Target sequence: MSYHWEALAQHQALVPSDLTKKFSITAPPGCDIWRPSSERNVFDAPAIITKIKASSFQSIEVTVSARWKTLYDQGGILLVFPGGLDIKPGDSRSWIKAGIENEQGTAKLGVVGTHKFSDWSLSPTLDDSGKTTIKFVRKGTVLWVYTVHDGKDIGLREVTWAFLEGRGDDAEIWVGVYAAKPTPDSDNADGKLVVNFEDLKLNTSS

Starting binder sequence: NEIEVQEIELKKNDDGKWVIKIELEDDDGDEYEVNIVRHLNKDYVHYAKYGDVRLELKVDFSDPDEPKLTATELGPDQ

This is the structural model for those sequences.
């Protein structure tokens, strides 16, 4: 199956001609995807996504790595419900992101769900490589988030709201990869983060 | 907006995996839940953040039939 991959409008990522090969996203300092409250909402990090029906989505998997340097350097999978909630104020799109996030001096496995507001959880990586495989799998109305380690799917999050209330039907979703650099480097405020992706696999039903 | 943690529990889901279920409520009275999973029956820790609330969530699997959750509210992250 062939997918149309495109950059989200903010910080225009370069879209490679073949996403089945290794590619990267470069994140400038000061970008993020994060809505912890009605007064704090950021959705400007570079991402490469495809637009599909929610009912066709089965799974997405990618291996992510970088030279993680500064607090909140991150990259991984992003899934967006662009329809949004009818809530105040502003942009209220629901989304899930997961991957590696640098925190307390080391790379962690991070998952953020944002139905209304962002919920953030971190756990230790399973090795010190700075590289992990992240996988989203739809199971009925639920989205499961895994890291894949030594051929095993290791659960991180069960996102129970994901495909409820029409989000699992003919609704469009955006799914792909992202990189973000919320905090500038202390030794170079203009320094960018290069996040590498490989083995991207998107499974859909026709 | 203020986010309040209403309930934290450790429960077994339909697949037989232990899940930390966190129920949250905002100033508008909207409720939502977070389900943190680690599909390894081993001691583990998660860190979680909701608005300005930060948590350390430890699961002790010394007794795999009765694992124990300890939730600790942490101070500000700056």
């Amino acid at each position: 199956m062939s997918y149309h991959w495109e950059a989200l409008a903010q910080h225009q990522a370069l879209v490679p001609s073949d996403l089945t090969k290794k590619f990267s996203i470069t994140a400038p300092p000061g970008c993020d995807i994060w809505r912890p409250s009605s007064e704090r909402n950021v959705f400007d990090a570079p991402a490469i996504i495809t637009k599909i029906k929610a009912s066709s989505f089965q799974s997405i998997e990618v291996t992510v790595s970088a030279r993680w340097k500064t607090l909140y350097d991150q990259g991984g999978i992003l899934l967006v419900f662009p329809g949004g909630l009818d809530i105040k104020p502003g942009d209220s799109r629901s989304w899930i992101k997961a991957g590696i996030e640098n925190e307390q001096g080391t790379a962690k496995l991070g998952v953020v769900g944002t139905h209304k507001f962002s919920d953030w959880s971190l756990s230790p990586t399973l090795d010190d490589s700075g590289k992990t495989t992240i996988k989203f799998v739809r199971k009925g109305t639920v989205l499961w988030v895994y890291t894949v380690h030594d051929g095993k799917d290791i659960g991180l999050r069960e996102v129970t709201w994901a495909f409820l209330e029409g989000r699992g039907d003919d609704a469009e979703i955006w799914v792909g990869v992202y990189a973000a650099k919320p905090t500038p480097d202390s030794d170079n405020a203009d320094g960018k983060l290069v996040v590498n992706f490989e083995d991207l696999k998107l499974n859909t039903s026709s | 907006n203020e986010i309040e943690v209403q309930e934290i529990e450790l429960k077994k889901n339909d697949d037989g995996k232990w899940v930390i279920k966190i129920e949250l409520e905002d100033d508008d009275g909207d409720e939502y839940e977070v389900n943190i999973v680690r599909h390894l029956n081993k001691d583990y820790v998660h860190y979680a953040k909701y608005g300005d609330v930060r948590l350390e969530l430890k699961v002790d699997f010394s007794d795999p039939d009765e694992p124990k959750l300890t939730a600790t509210e942490l101070g500000p992250d700056q």

The target is a beta-xylosidase C-terminal concanavalin A-like domain-containing protein from Dothideomycetes, and the binder is a 78-residue minibinder. The site centres on two target strands, D119 to S123 and I154 to E158, with neighbouring loops. In the starting design, binder strand 3 pairs with target L156 and E158 through the backbones of V37 and N35, while strand 4 pairs with target L122 and W120 through Y47 and K49. All structures and binding effects are computed, not measured. Each candidate is built on and compared with the baseline, the best design so far.

The first candidate changes V to S at position 37 and G to V at position 51, which is predicted to impair binding. In strand 3, V37 rests against target W144, G155 and R157. Serine keeps the backbone hydrogen bond to target L156 but loses R157, while V51, in a loop, gains contact with target P36. A small polar group may cover the surface by the tryptophan poorly, although losing the flexible glycine could also be responsible.

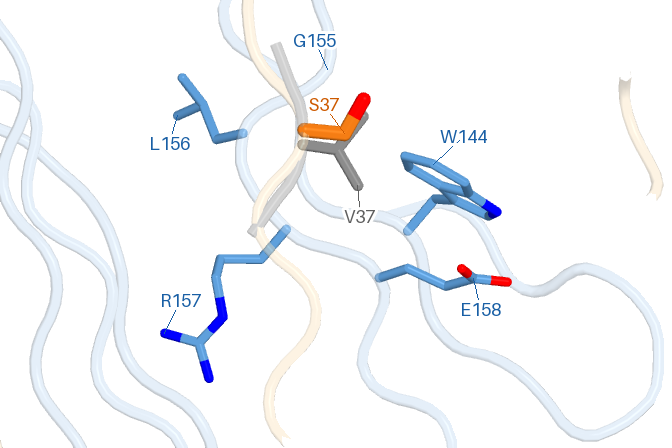
V to S at position 37 near target W144, G155, L156 and R157, with the old side chain gray, the new one orange and target residues blue. Only one of the repeated predictions is pictured each time, with dashes for its possible hydrogen bonds; the description keeps to bonds found in a majority of the models.

For A to V at position 48, the predicted affinity shows no departure from the baseline. Either side chain at this strand 4 position only grazes target W120 and S121, so the added bulk finds little to bury. Binder Y50 gains contact with target F117 and S118, while I3 and D26 lose their hold on F117.

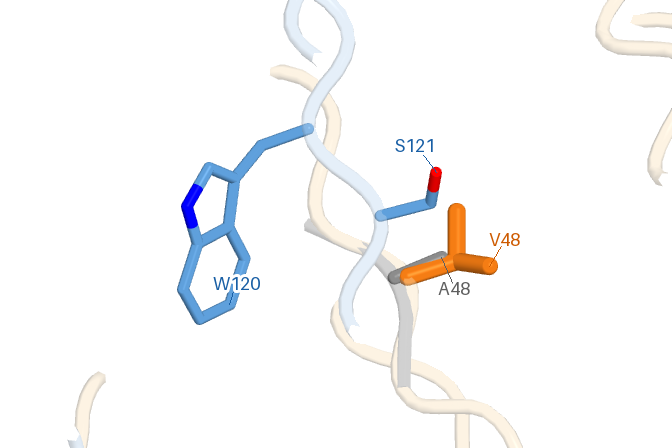
A to V at position 48, with target W120 and S121.

The modelled affinity conferred by E to K at position 33 and I to V at position 36 about equals that of the baseline. Lysine gives up the hydrogen bond from E33 to target T160, and the shorter valine draws back from target S121. Binder N35 gains a hydrogen bond to target E158, which may offset these losses in strand 3.

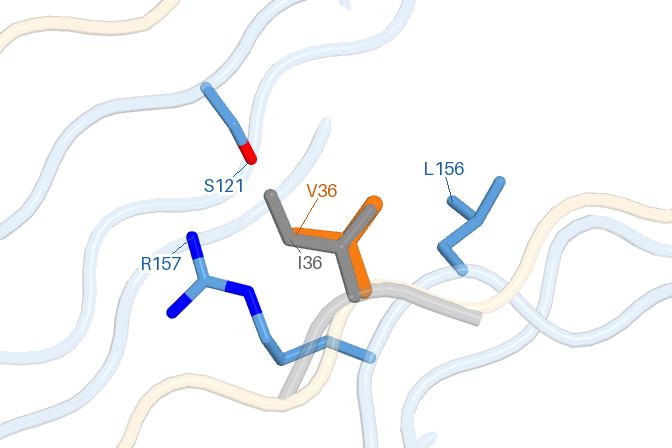
I to V at position 36, with target S121, L156 and R157.

Introducing K to E at position 49 leaves the predicted affinity about the same. Both residues lie against target W120 and hydrogen bond to its backbone, an interaction that does not need a particular side-chain charge. Elsewhere, a salt bridge forms between binder R54 and target E103 as the one between binder D52 and target R40 disappears.

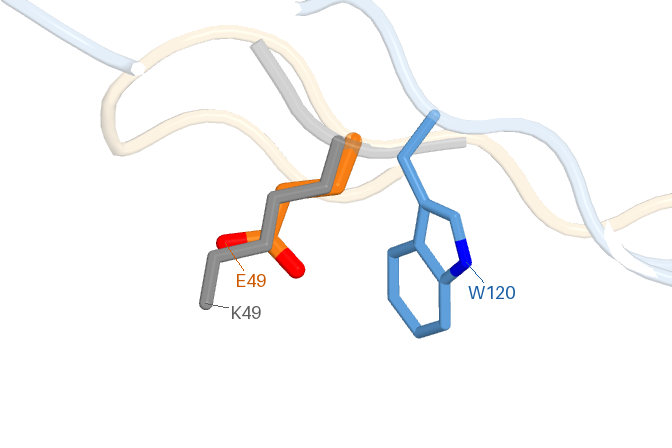
K to E at position 49, with target W120.

Swapped into the baseline, V to F at position 34 makes no clear difference to predicted binding. The ring meets the same target residues as valine, D119 and R157, whose charged groups probably offer little to a larger hydrophobe. Binder Y32 and H39 gain contacts, while the N-terminus loses target F117.

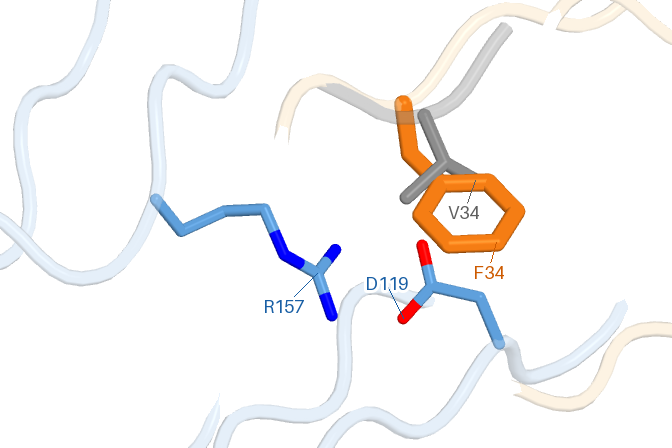
V to F at position 34, with target D119 and R157.

With D to G at position 26 and D to A at position 52, the computed affinity declines from the baseline. D26, in strand 2, forms a salt bridge with target K116 and touches F117, and D52, in a loop, forms one with target R40. Neither replacement holds a target contact. Removing acids that face basic residues is a plausible cause, and glycine may also loosen the strand, but these effects cannot be separated.

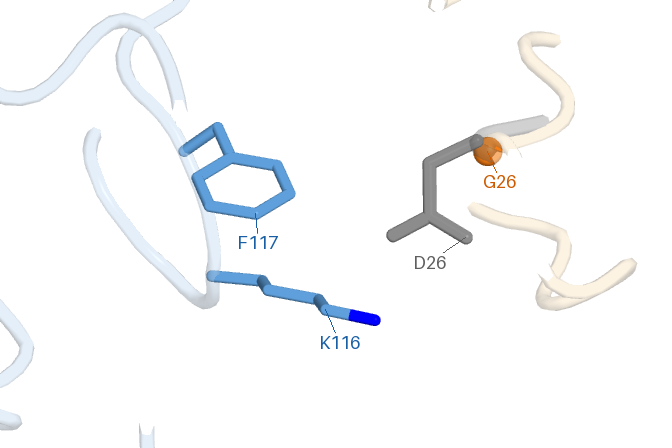
D to G at position 26, with target K116 and F117.

The predicted affinity conferred by I to Y at position 36 and Y to H at position 50 trails that of the baseline. Y36 keeps target S121 and reaches R157, H50 still lies on target D119, and binder E33 loses its hydrogen bond to target T160. These contacts do not explain the decline well. Tyrosine may crowd the interface, or histidine may be a poorer packing partner.

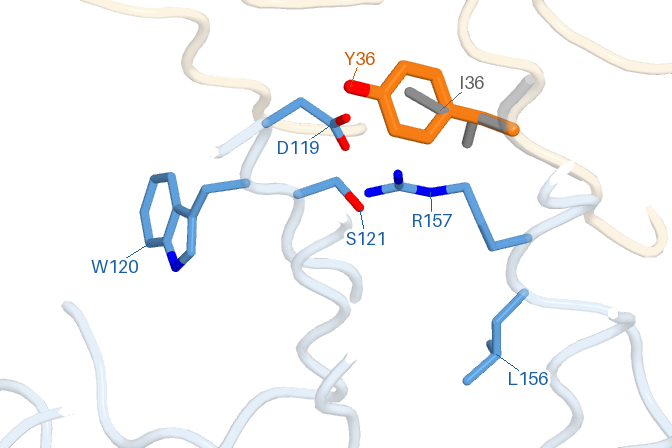
I to Y at position 36, with target D119, W120, S121, L156 and R157.

Introducing N to L at position 1 and V to I at position 37 keeps the modelled affinity near the baseline. L1 stays on target F117, without the backbone hydrogen bond to target E39. I37 retains valine's contacts and extends its packing to target L156 and E158. Isoleucine is also hydrophobic and beta-branched, which may be why it is tolerated, but the wider contact brings no net gain in this pairing.

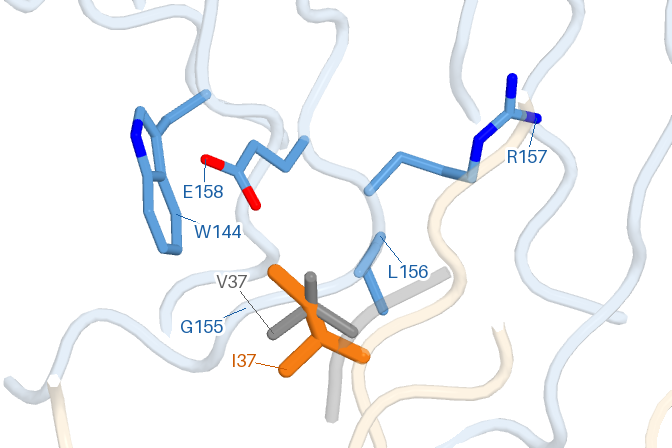
V to I at position 37, with target W144, G155, L156, R157 and E158.

Changing V to L at position 37 and A to P at position 48 is predicted to impair binding severely. The complex cannot be modelled with confidence, so the new contacts are unknown. Proline lacks an amide hydrogen and could distort strand 4 between Y47 and K49, both of which pair with the target. Leucine may also fit poorly by target W144, and neither change is tested alone.

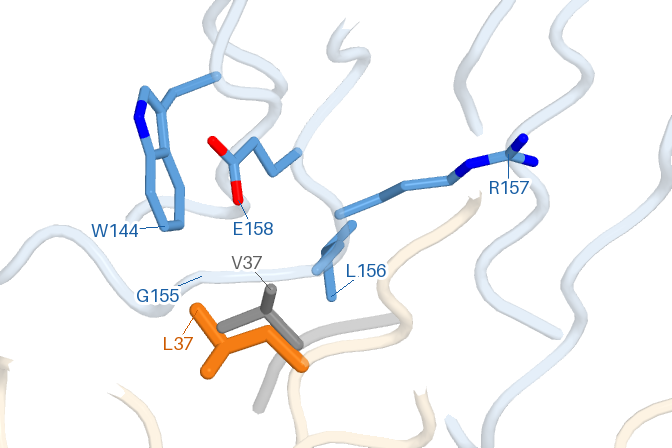
V to L at position 37, with target W144, G155, L156, R157 and E158.

For H to Y at position 46 and Y to F at position 50, the predicted affinity improves on the baseline. In strand 4, H46 only skims target L122 and S123, whereas Y46 settles against S123 and P124. F50 keeps the contact with target D119, and binder H39 now engages target P124 as well. Aromatic rings stack well on proline, making Y46 a plausible contributor, though its share is not isolated. Both changes enter the baseline.

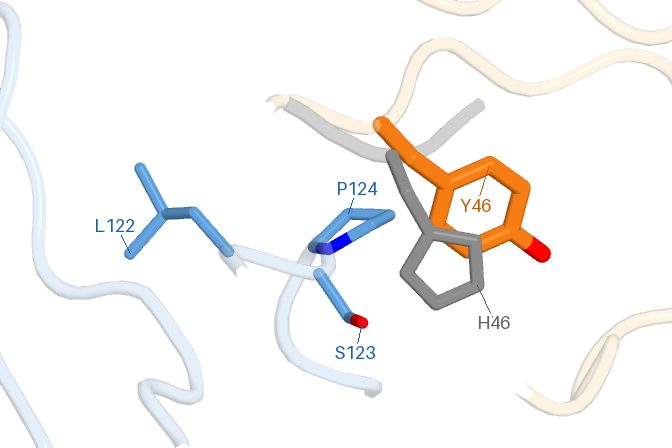
H to Y at position 46, with target L122, S123 and P124.

The computed affinity conferred by R to K at position 54 exceeds that of the baseline. By now R54, in strand 5, forms a salt bridge with target E103. Lysine preserves it and also lies against target W120, although binder F50 loses target D119. The slimmer side chain may be better able to rest its methylenes on the indole while still reaching the acid. K54 is carried forward.

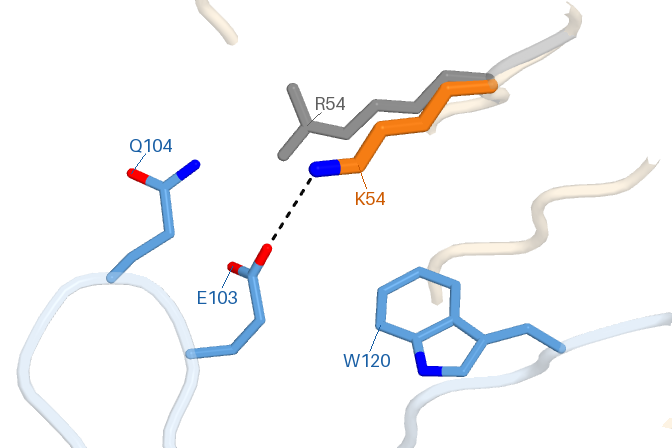
R to K at position 54, with target E103, Q104 and W120.

Introducing R to A at position 38 and H to F at position 39 raises the predicted affinity. R38 no longer has its starting hydrogen bond to target S123, and alanine makes no lasting contact either. Its loop neighbour H39 sits among target P124, L126, I154 and L156. Phenylalanine occupies the same patch, giving up a hydrogen bond to the P124 backbone. A nonpolar ring probably suits these hydrophobic surroundings better, though removing the arginine may also help. Both changes join the baseline.

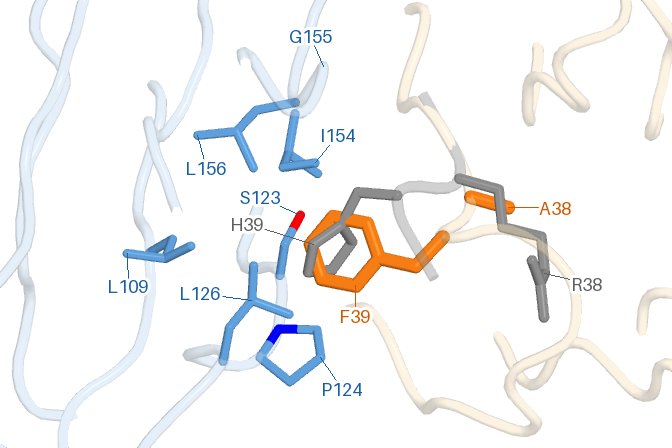
H to F at position 39 and R to A at position 38, with target L109, S123, P124, L126, I154 and L156.

Swapped into the baseline, V to I at position 53 does not noticeably alter predicted binding. Neither residue at this strand 5 position keeps contact with the target, consistent with a conservative change having little effect.

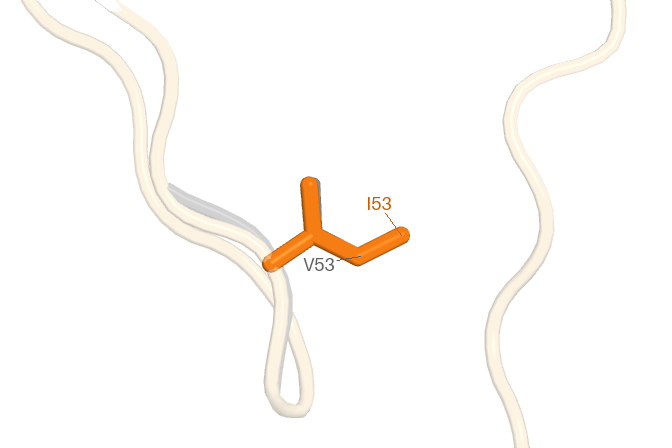
V to I at position 53, with no target residue close enough to be drawn.

With L to Y at position 40 and V to I at position 53, the modelled affinity stays level with the baseline. L40 touches target I154 in the starting design but no longer does so. Tyrosine finds no partner from this loop position, and I53 again stays clear of the target.

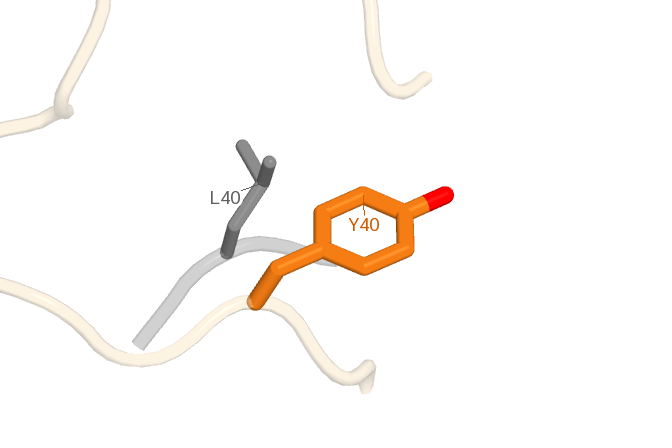
L to Y at position 40, with no target residue close enough to be drawn.

The predicted affinity conferred by K to L at position 17 roughly matches that of the baseline. K17, in strand 2, has no stable target contact, whereas leucine reaches target W144. Binder Y47 meanwhile loses target Q104, and the new hydrophobic contact yields no net benefit.

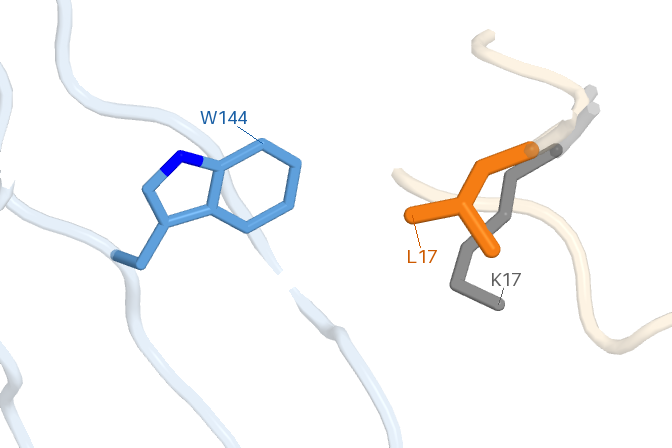
K to L at position 17, with target W144.

Introducing K to L at position 17 together with L to Y at position 40 leaves the computed affinity essentially unchanged. L17 again meets target W144 and Y40 remains unengaged. Binder F39 gains target S123 while Y44 loses target P124, which suggests that contacts are redistributed more than reinforced.

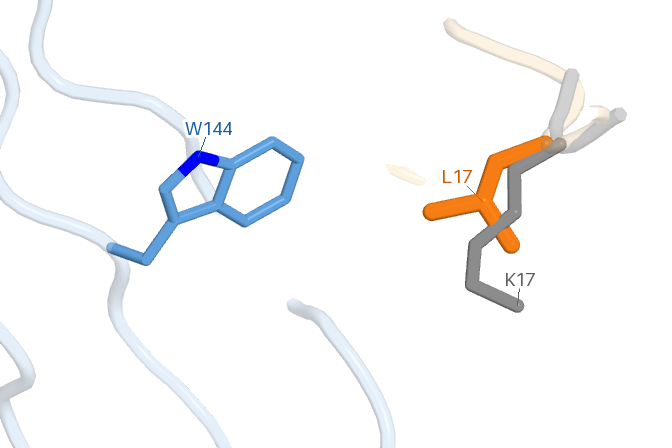
K to L at position 17, with target W144.

The best design overall carries R to A at position 38, H to F at position 39, H to Y at position 46, Y to F at position 50 and R to K at position 54. Its interface is modelled with confidence, and it is predicted to bind far better than the starting design.

Final binder sequence: NEIEVQEIELKKNDDGKWVIKIELEDDDGDEYEVNIVAFLNKDYVYYAKFGDVKLELKVDFSDPDEPKLTATELGPDQ

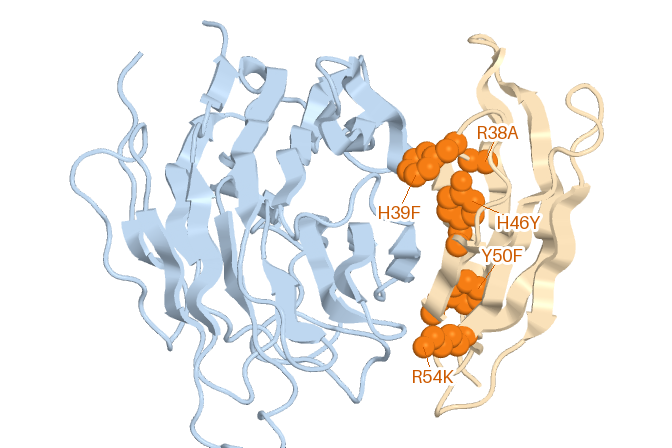
The final complex, with the target pale blue, the binder pale orange and the side chains that differ from the start as orange spheres.

For this target, the predictions favor a binder that pairs its backbone with both target strands, through positions 35 and 37 on one side and 47 and 49 on the other. Around that frame they favor valine or isoleucine at 37 against target W144, phenylalanine at 39 in the hydrophobic patch of target P124, L126, I154 and L156, and tyrosine at 46 by target P124. These two aromatics arrive alongside A38 and F50, respectively, and share the credit with them. The preferred charges are lysine at 54, between target E103 and W120, and the retained aspartates at 26, 28 and 30 facing target K116.

The predictions disfavor proline at 48 with leucine at 37 most strongly. Also to be avoided are serine at 37 with valine at 51, tyrosine at 36 with histidine at 50, and removal of the acids at both 26 and 52. Larger or more hydrophobic side chains at 17, 34, 40 and 53, or valine at 48, are tolerated but offer no predicted gain.